# Nanobody contacts on the helical face of a Carboxylicivirga response regulator

A glutamate projects from a helix of this Carboxylicivirga response regulator, setting a negative charge beside a patch of aliphatic and aromatic side chains. The binder is a nanobody that spans both. All structures are computer models, and every binding effect is predicted from them rather than measured.

Target: MKKQQRLKYYLVDDSSEFIEAIKLYIEYELKGTIIGSSSDGKLAISDNRIFDADVIIMDIVMKYLDGFSTSTILTETNPQLKIIAVTNSQEYITKRQLLSSGFSGCICKNCAFEELPLAISRVFEGKYHFSSDLLIDN

Starting nanobody: QVQLVESGGGLVRTGGSLRLSCAASGSTFGIVLMKWYRQAPGLQREWIATIFRDGRVEYASSVEGRFTGSRENEETVYLYLNNLEPEDTAVYYCEVLVLKGFRYYWGQGTQVTVSS

Backbone model:
Amino acid sequence: MKKQQRLKYYLVDDSSEFIEAIKLYIEYELKGTIIGSSSDGKLAISDNRIFDADVIIMDIVMKYLDGFSTSTILTETNPQLKIIAVTNSQEYITKRQLLSSGFSGCICKNCAFEELPLAISRVFEGKYHFSSDLLIDN
Amino acid sequence: QVQLVESGGGLVRTGGSLRLSCAASGSTFGIVLMKWYRQAPGLQREWIATIFRDGRVEYASSVEGRFTGSRENEETVYLYLNNLEPEDTAVYYCEVLVLKGFRYYWGQGTQVTVSS
């Protein structure tokens, strides 16, 4: 079995409870390293550590600067960034919005701990991972 | 799969102190944080404090400075109630957030009664 390097994660979410949960999951289940986190998109784009992340996990609905805008800004100058959106299942979100904003994937927040390993695997294979239960296909 | 038991409630005079405990059992791997709430008769349940895995505590403004939360270990937290007043009379509940499934579990509560 190949040794895997610890992936570096940056987290952007205004829920401190979700941040704490996903940190624990990443450290113990995914064997990853948290290199930083921000409570909103404005703080995220101002934190240079985000550009060192292998995976960015980002909420869509946030105060000040939402996830669509944040991802757009980040990927315009750093198109290699791998950003996976997390969102609540009741939000109106299209695959077109996610793609045009530079997201590599989108998963349901309350299913994240079951779905995140597959999402990351697919994104690192150069694929997109969009949970079909969340999106209005168009 | 997770059970919470609060304890330490009771009758105390105004100005008195109590220590509440909350102990989680069962499938407790991956406890992320534990919270304290209270519910006075006829009122909605009120958040009081959140105790994070690293021991950091956030408080509601109504109790800040009088109540102190702490984490004994992964499964057990305390709430120290100081300078109690009749308005603090309530059933005190513990809630735990567990990593698996992003699930919250509640305890049965412990009664705190503050007499004049």

Numbering is sequential along each chain and follows no antibody scheme. At the start, target E17 forms a salt bridge with binder K35, accepts a hydrogen bond from binder Y104, and lies against binder L33 and L97. Binder R56 pairs with target E20, while L99 and F102 in CDR3 cover the patch around target A21 and F113. All mutations are in the binder, each made on the current lead, which is initially the starting nanobody.

## The loops over target A21 and L24

The mutant V32I/L33Y/G101H ranks lower than the start. Binder V32 originally rests against target E20 and A21, L33 meets target E17, and G101 skims target N110 and E114. Three larger side chains may crowd the interface, but the mutant cannot be placed reliably enough to tell.

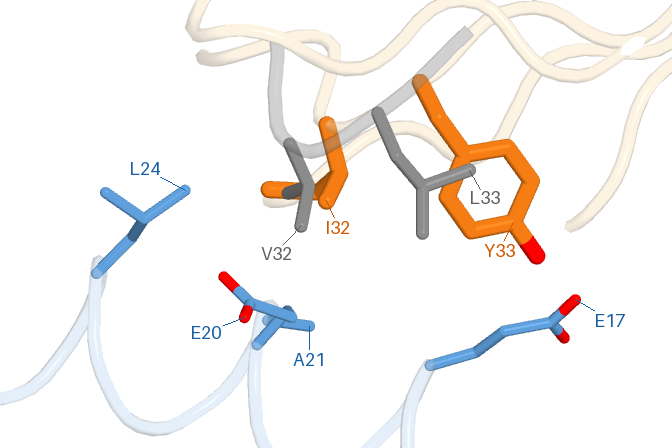
V32I and L33Y near target E17, E20, A21 and L24, with old side chains in gray, new ones in orange and target residues in blue. Only one of the repeated predictions is pictured each time, with dashes for its possible hydrogen bonds; a bond that most other predictions lack is treated as absent in the text.

I31G/V32I/R53K is expected to hurt. In the current lead, binder R53 leans on target L24, which I31 only grazes. The new contacts are uncertain, and although both mutants so far contain V32I, neither isolates it.

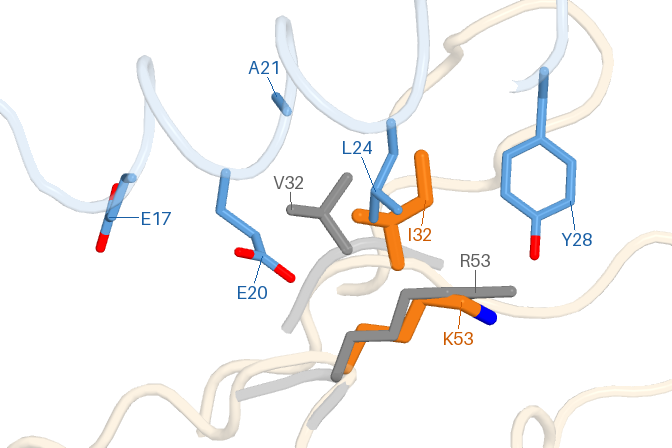
V32I and R53K beside target E20, A21 and L24.

With R53N/L99G, computed binding goes down. Glycine deletes a side chain that reaches target A21, L24, Y25 and F113. Lost hydrophobic burial is a plausible cause, though position 53 also changes and no dependable model emerges.

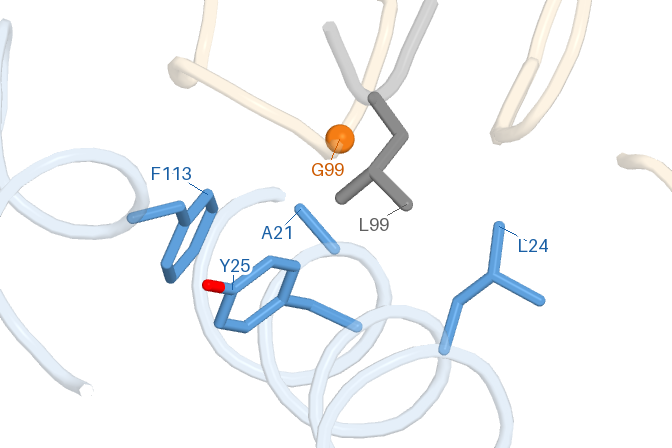
L99G opposite target A21, L24, Y25 and F113.

F102L is predicted to bind more weakly, so the start remains the current lead. The original ring lies against target F18, A21 and F113. The mutant's placement is unresolved, but leucine probably covers this surface less well.

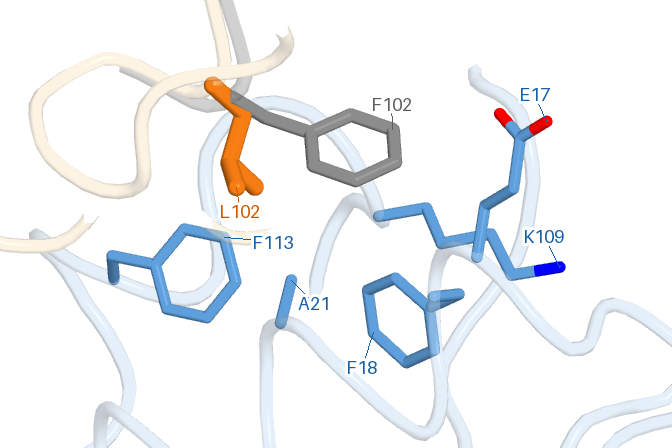
F102L overlaid on the earlier pose, near target F18, A21 and F113.

## Target E17 and the flanking contacts

G30I/Y104R ranks higher and becomes the current lead. Binder I30 reaches target Y28, where glycine only brushed target L24, and R104 turns a hydrogen bond with target E17 into a salt bridge. Added burial, charge pairing or both may outweigh the loss of the bridge between binder R56 and target E20.

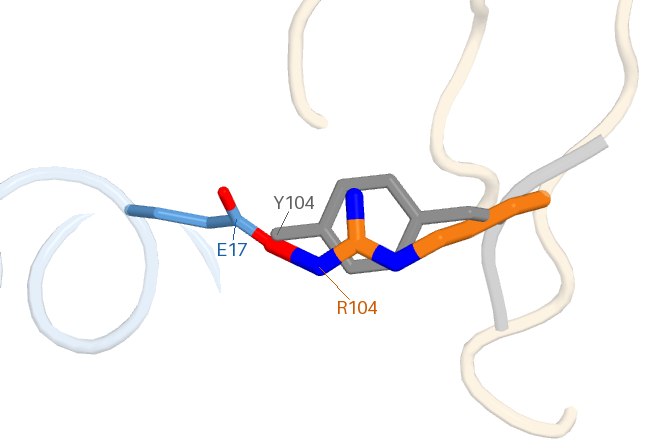
Y104R next to target E17.

Computed binding falls sharply with F52R/F102V. Binder F52 normally covers target S16 and E20, and F102 covers target A21 and F113. Arginine might seem suited to a nearby glutamate, but with both rings gone the model finds no convincing arrangement.

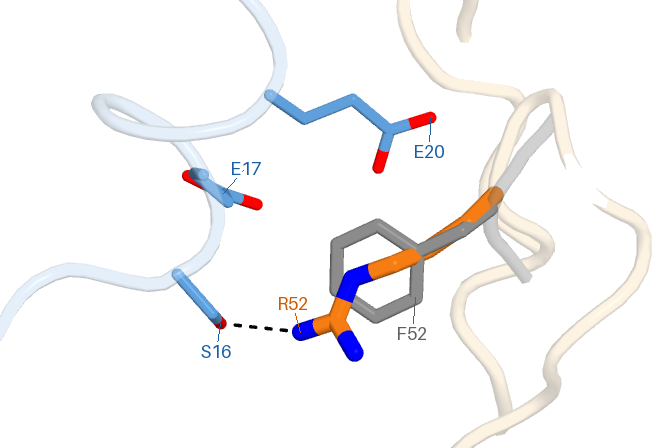
F52R facing target S16, E17 and E20.

T50I is expected to help and is kept. Threonine makes no consistent contact, and isoleucine only just reaches target E17, while binder F102 gains contact with target Y25. The benefit may be indirect, through a shift in how the nanobody sits.

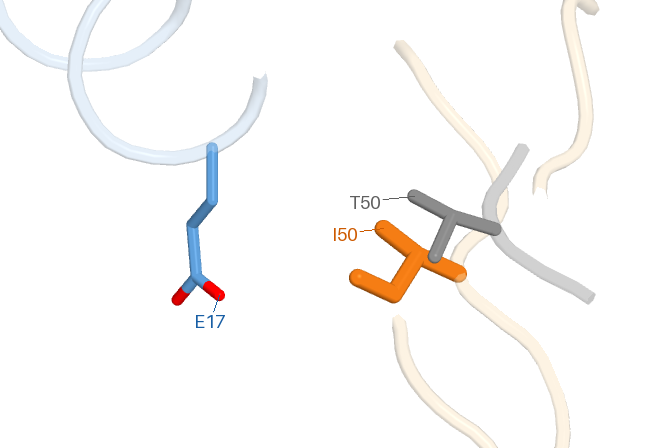
T50I near target E17.

The modelled interface improves with L33S/G101R, and both mutations carry forward. Serine replaces a nonpolar contact with a hydrogen bond to target E17, and arginine lies along target F113, where glycine had no stable partner. Binder I50 and F52 also close in on target E17, perhaps because serine leaves room. The gain comes despite binder E95 now lying near that same negative charge.

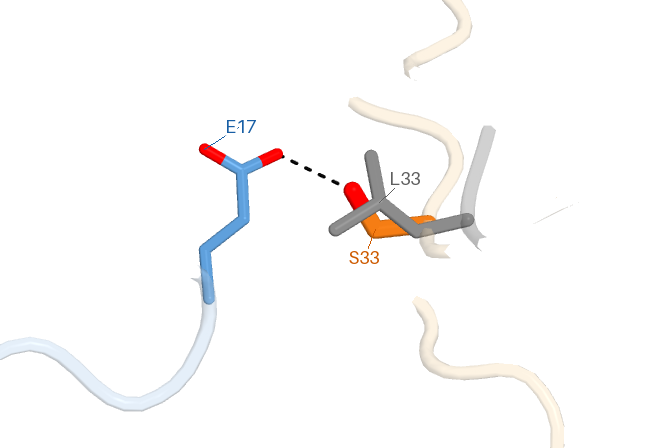
L33S beside target E17.

V32Y/R53V ranks far lower. Binder V32 fits against target E20, A21 and L24, and R53 also meets target L24. Tyrosine may be too bulky so close to the helix, but the mutant's geometry is uncertain and the two effects cannot be separated.

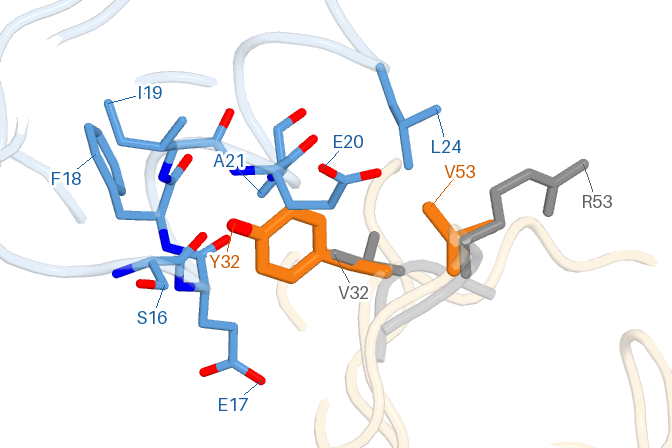
V32Y and R53V superimposed on the earlier pose, with target E20, A21 and L24.

I30V/S33D/K35L is predicted to bind much more weakly. It shortens the side chain touching target Y28, removes both a hydrogen-bond donor and a salt bridge from target E17, and adds a carboxylate nearby. Repulsion is a reasonable inference, though no trustworthy structure supports it.

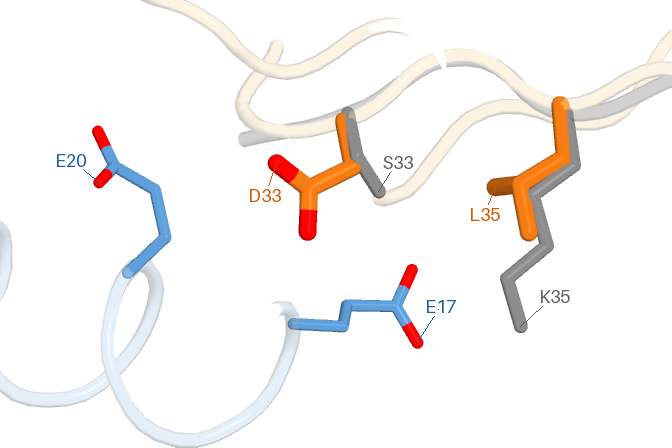
S33D and K35L laid onto the earlier pose, near target E17 and E20.

## CDR3 along the target helices

With L97Y/L99F, the modelled interface deteriorates greatly. Binder Y97 still meets target E17, and F99 keeps target L24 and Y25 while adding target E29. However, binder R101 loses target F113, and F102 loses target A21 and I22. The larger rings appear to keep their own contacts at their neighbours' expense.

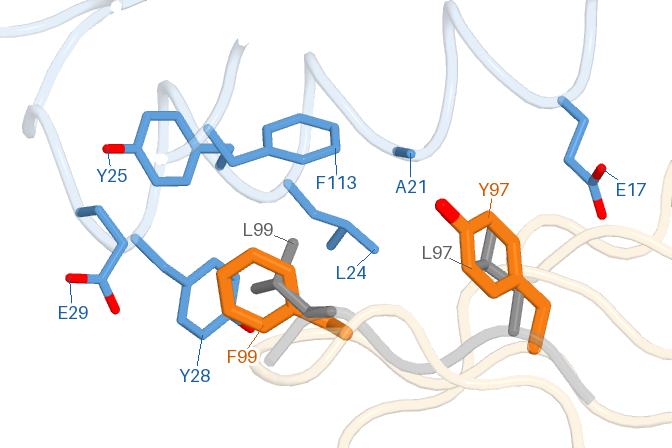
L97Y and L99F among target E17, L24, Y25 and E29.

L99R/F102L is expected to hurt badly. In the current lead, binder L99 covers target L24 and Y25, while F102 nestles among target A21, I22, Y25 and F113. The mutant has no clear binding mode, plausibly because it brings charge to a hydrophobic patch while removing a ring.

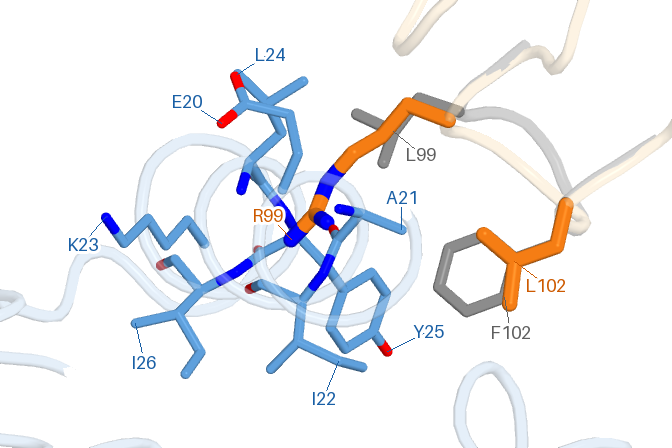
L99R and F102L overlaid on the earlier pose, with target A21, I22, L24 and Y25.

F102Y lowers computed binding. The ring keeps target A21 and F113 but trades target I22 and Y25 for F18. Binder L99 gains target A21, while R101 loses target F113. The added hydroxyl seems to shift the ring within its largely nonpolar seat.

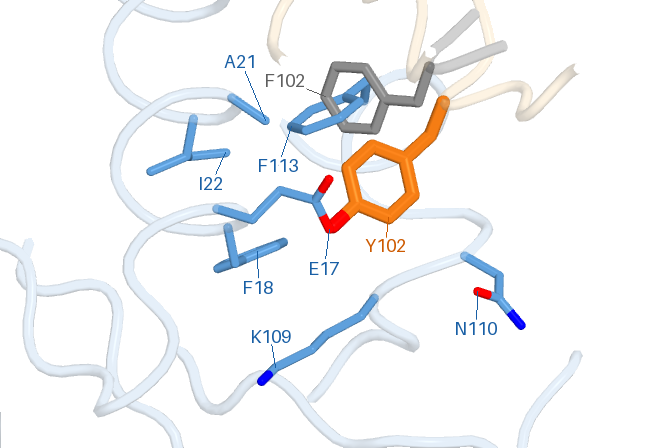
F102Y amid target F18, A21, I22 and F113.

L97G ranks far below the current lead. Leucine lies against target E17, and without it the complex cannot be modelled with confidence. That contact alone hardly explains so large a drop, and glycine may also loosen CDR3.

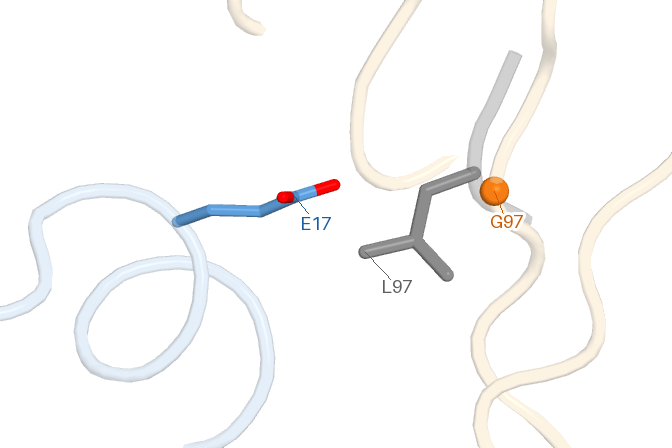
L97G beside target E17.

L99F alone is predicted to bind more weakly, leaving the current lead unchanged. Phenylalanine retains target L24 and Y25 and extends to target Y28 and E29, yet binder R101 loses target F113 and F102 loses target I22. These losses echo L97Y/L99F, suggesting that a ring at position 99 is enough to displace the loop.

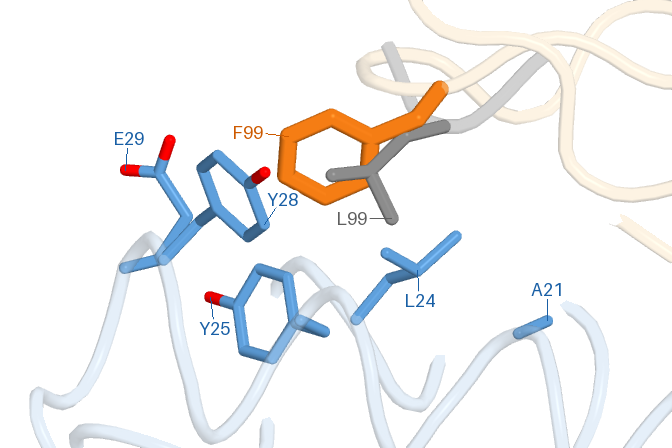
L99F against target L24, Y25, Y28 and E29.

## Polar contacts at target S16, E17 and E114

Computed binding drops steeply with E58Q/R101K. The hydrogen bond from binder E58 to target S16 fades to a glancing contact, and lysine gives up arginine's contact with target F113 while scarcely reaching target E114. Both mutations look conservative, but each removes a specific interaction, and either could be responsible.

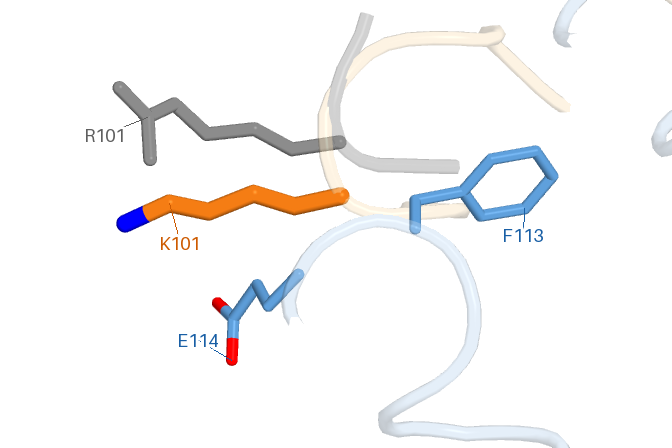
R101K near target F113 and E114.

K35N/V57T/R101H is predicted to bind more tightly and is carried forward. Binder N35 replaces the salt bridge to target E17 with a hydrogen bond, and position 57 has no lasting contact before or after. H101 stays against target F113 and adds a hydrogen bond to target E114, while binder F102 gains target A112. Histidine's dual role is an attractive explanation, but no mutant isolates it, and H101 also appears in the lower-ranked V32I/L33Y/G101H.

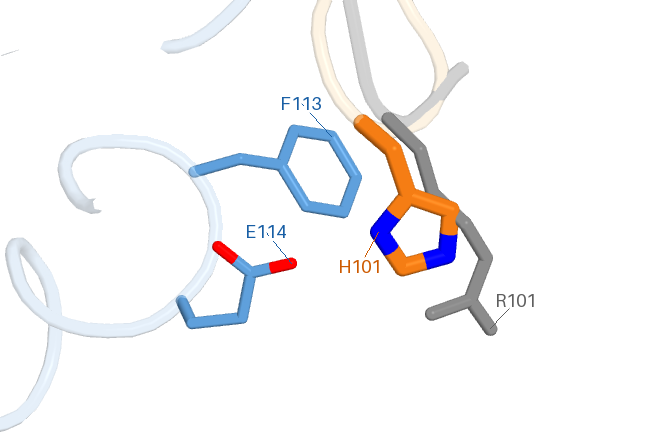
R101H alongside target F113 and E114.

## The interface as a whole

This last mutant is the best design overall and ranks far higher than the start, with moderate confidence in its modelled interface. It carries G30I/L33S/K35N/T50I/V57T/G101H/Y104R, and the salt bridge from binder R56 to target E20 is present again.

Final nanobody: QVQLVESGGGLVRTGGSLRLSCAASGSTFIIVSMNWYRQAPGLQREWIAIIFRDGRTEYASSVEGRFTGSRENEETVYLYLNNLEPEDTAVYYCEVLVLKHFRRYWGQGTQVTVSS

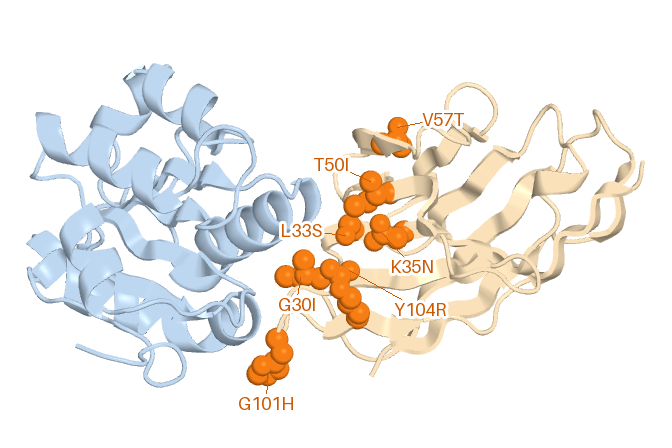
The final complex, with the target in pale blue, the binder in pale orange and side chains that differ from the start as orange spheres.

The predictions favor surrounding target E17 with hydrogen-bond donors and a positive charge, here binder S33, N35 and R104, backed by nonpolar I50, F52 and L97. On the hydrophobic patch they favor leucine at binder position 99 and phenylalanine at 102. Single mutations support the choices at 50, 97, 99 and 102, whereas the rest are inferred from combinations or modelled contacts.

Around that core, the favored binder has a compact V32 against the helix, I30 on target Y28, R53 on target L24 and R56 paired with target E20. Binder E58 hydrogen-bonds to target S16, and H101 engages both target F113 and E114. The predictions disfavor glycine at binder position 97, phenylalanine at 99, and leucine or tyrosine at 102. Less directly, they argue against extra bulk at 32, losing the ring at 52, and replacing the donors around target E17 with acidic or nonpolar side chains.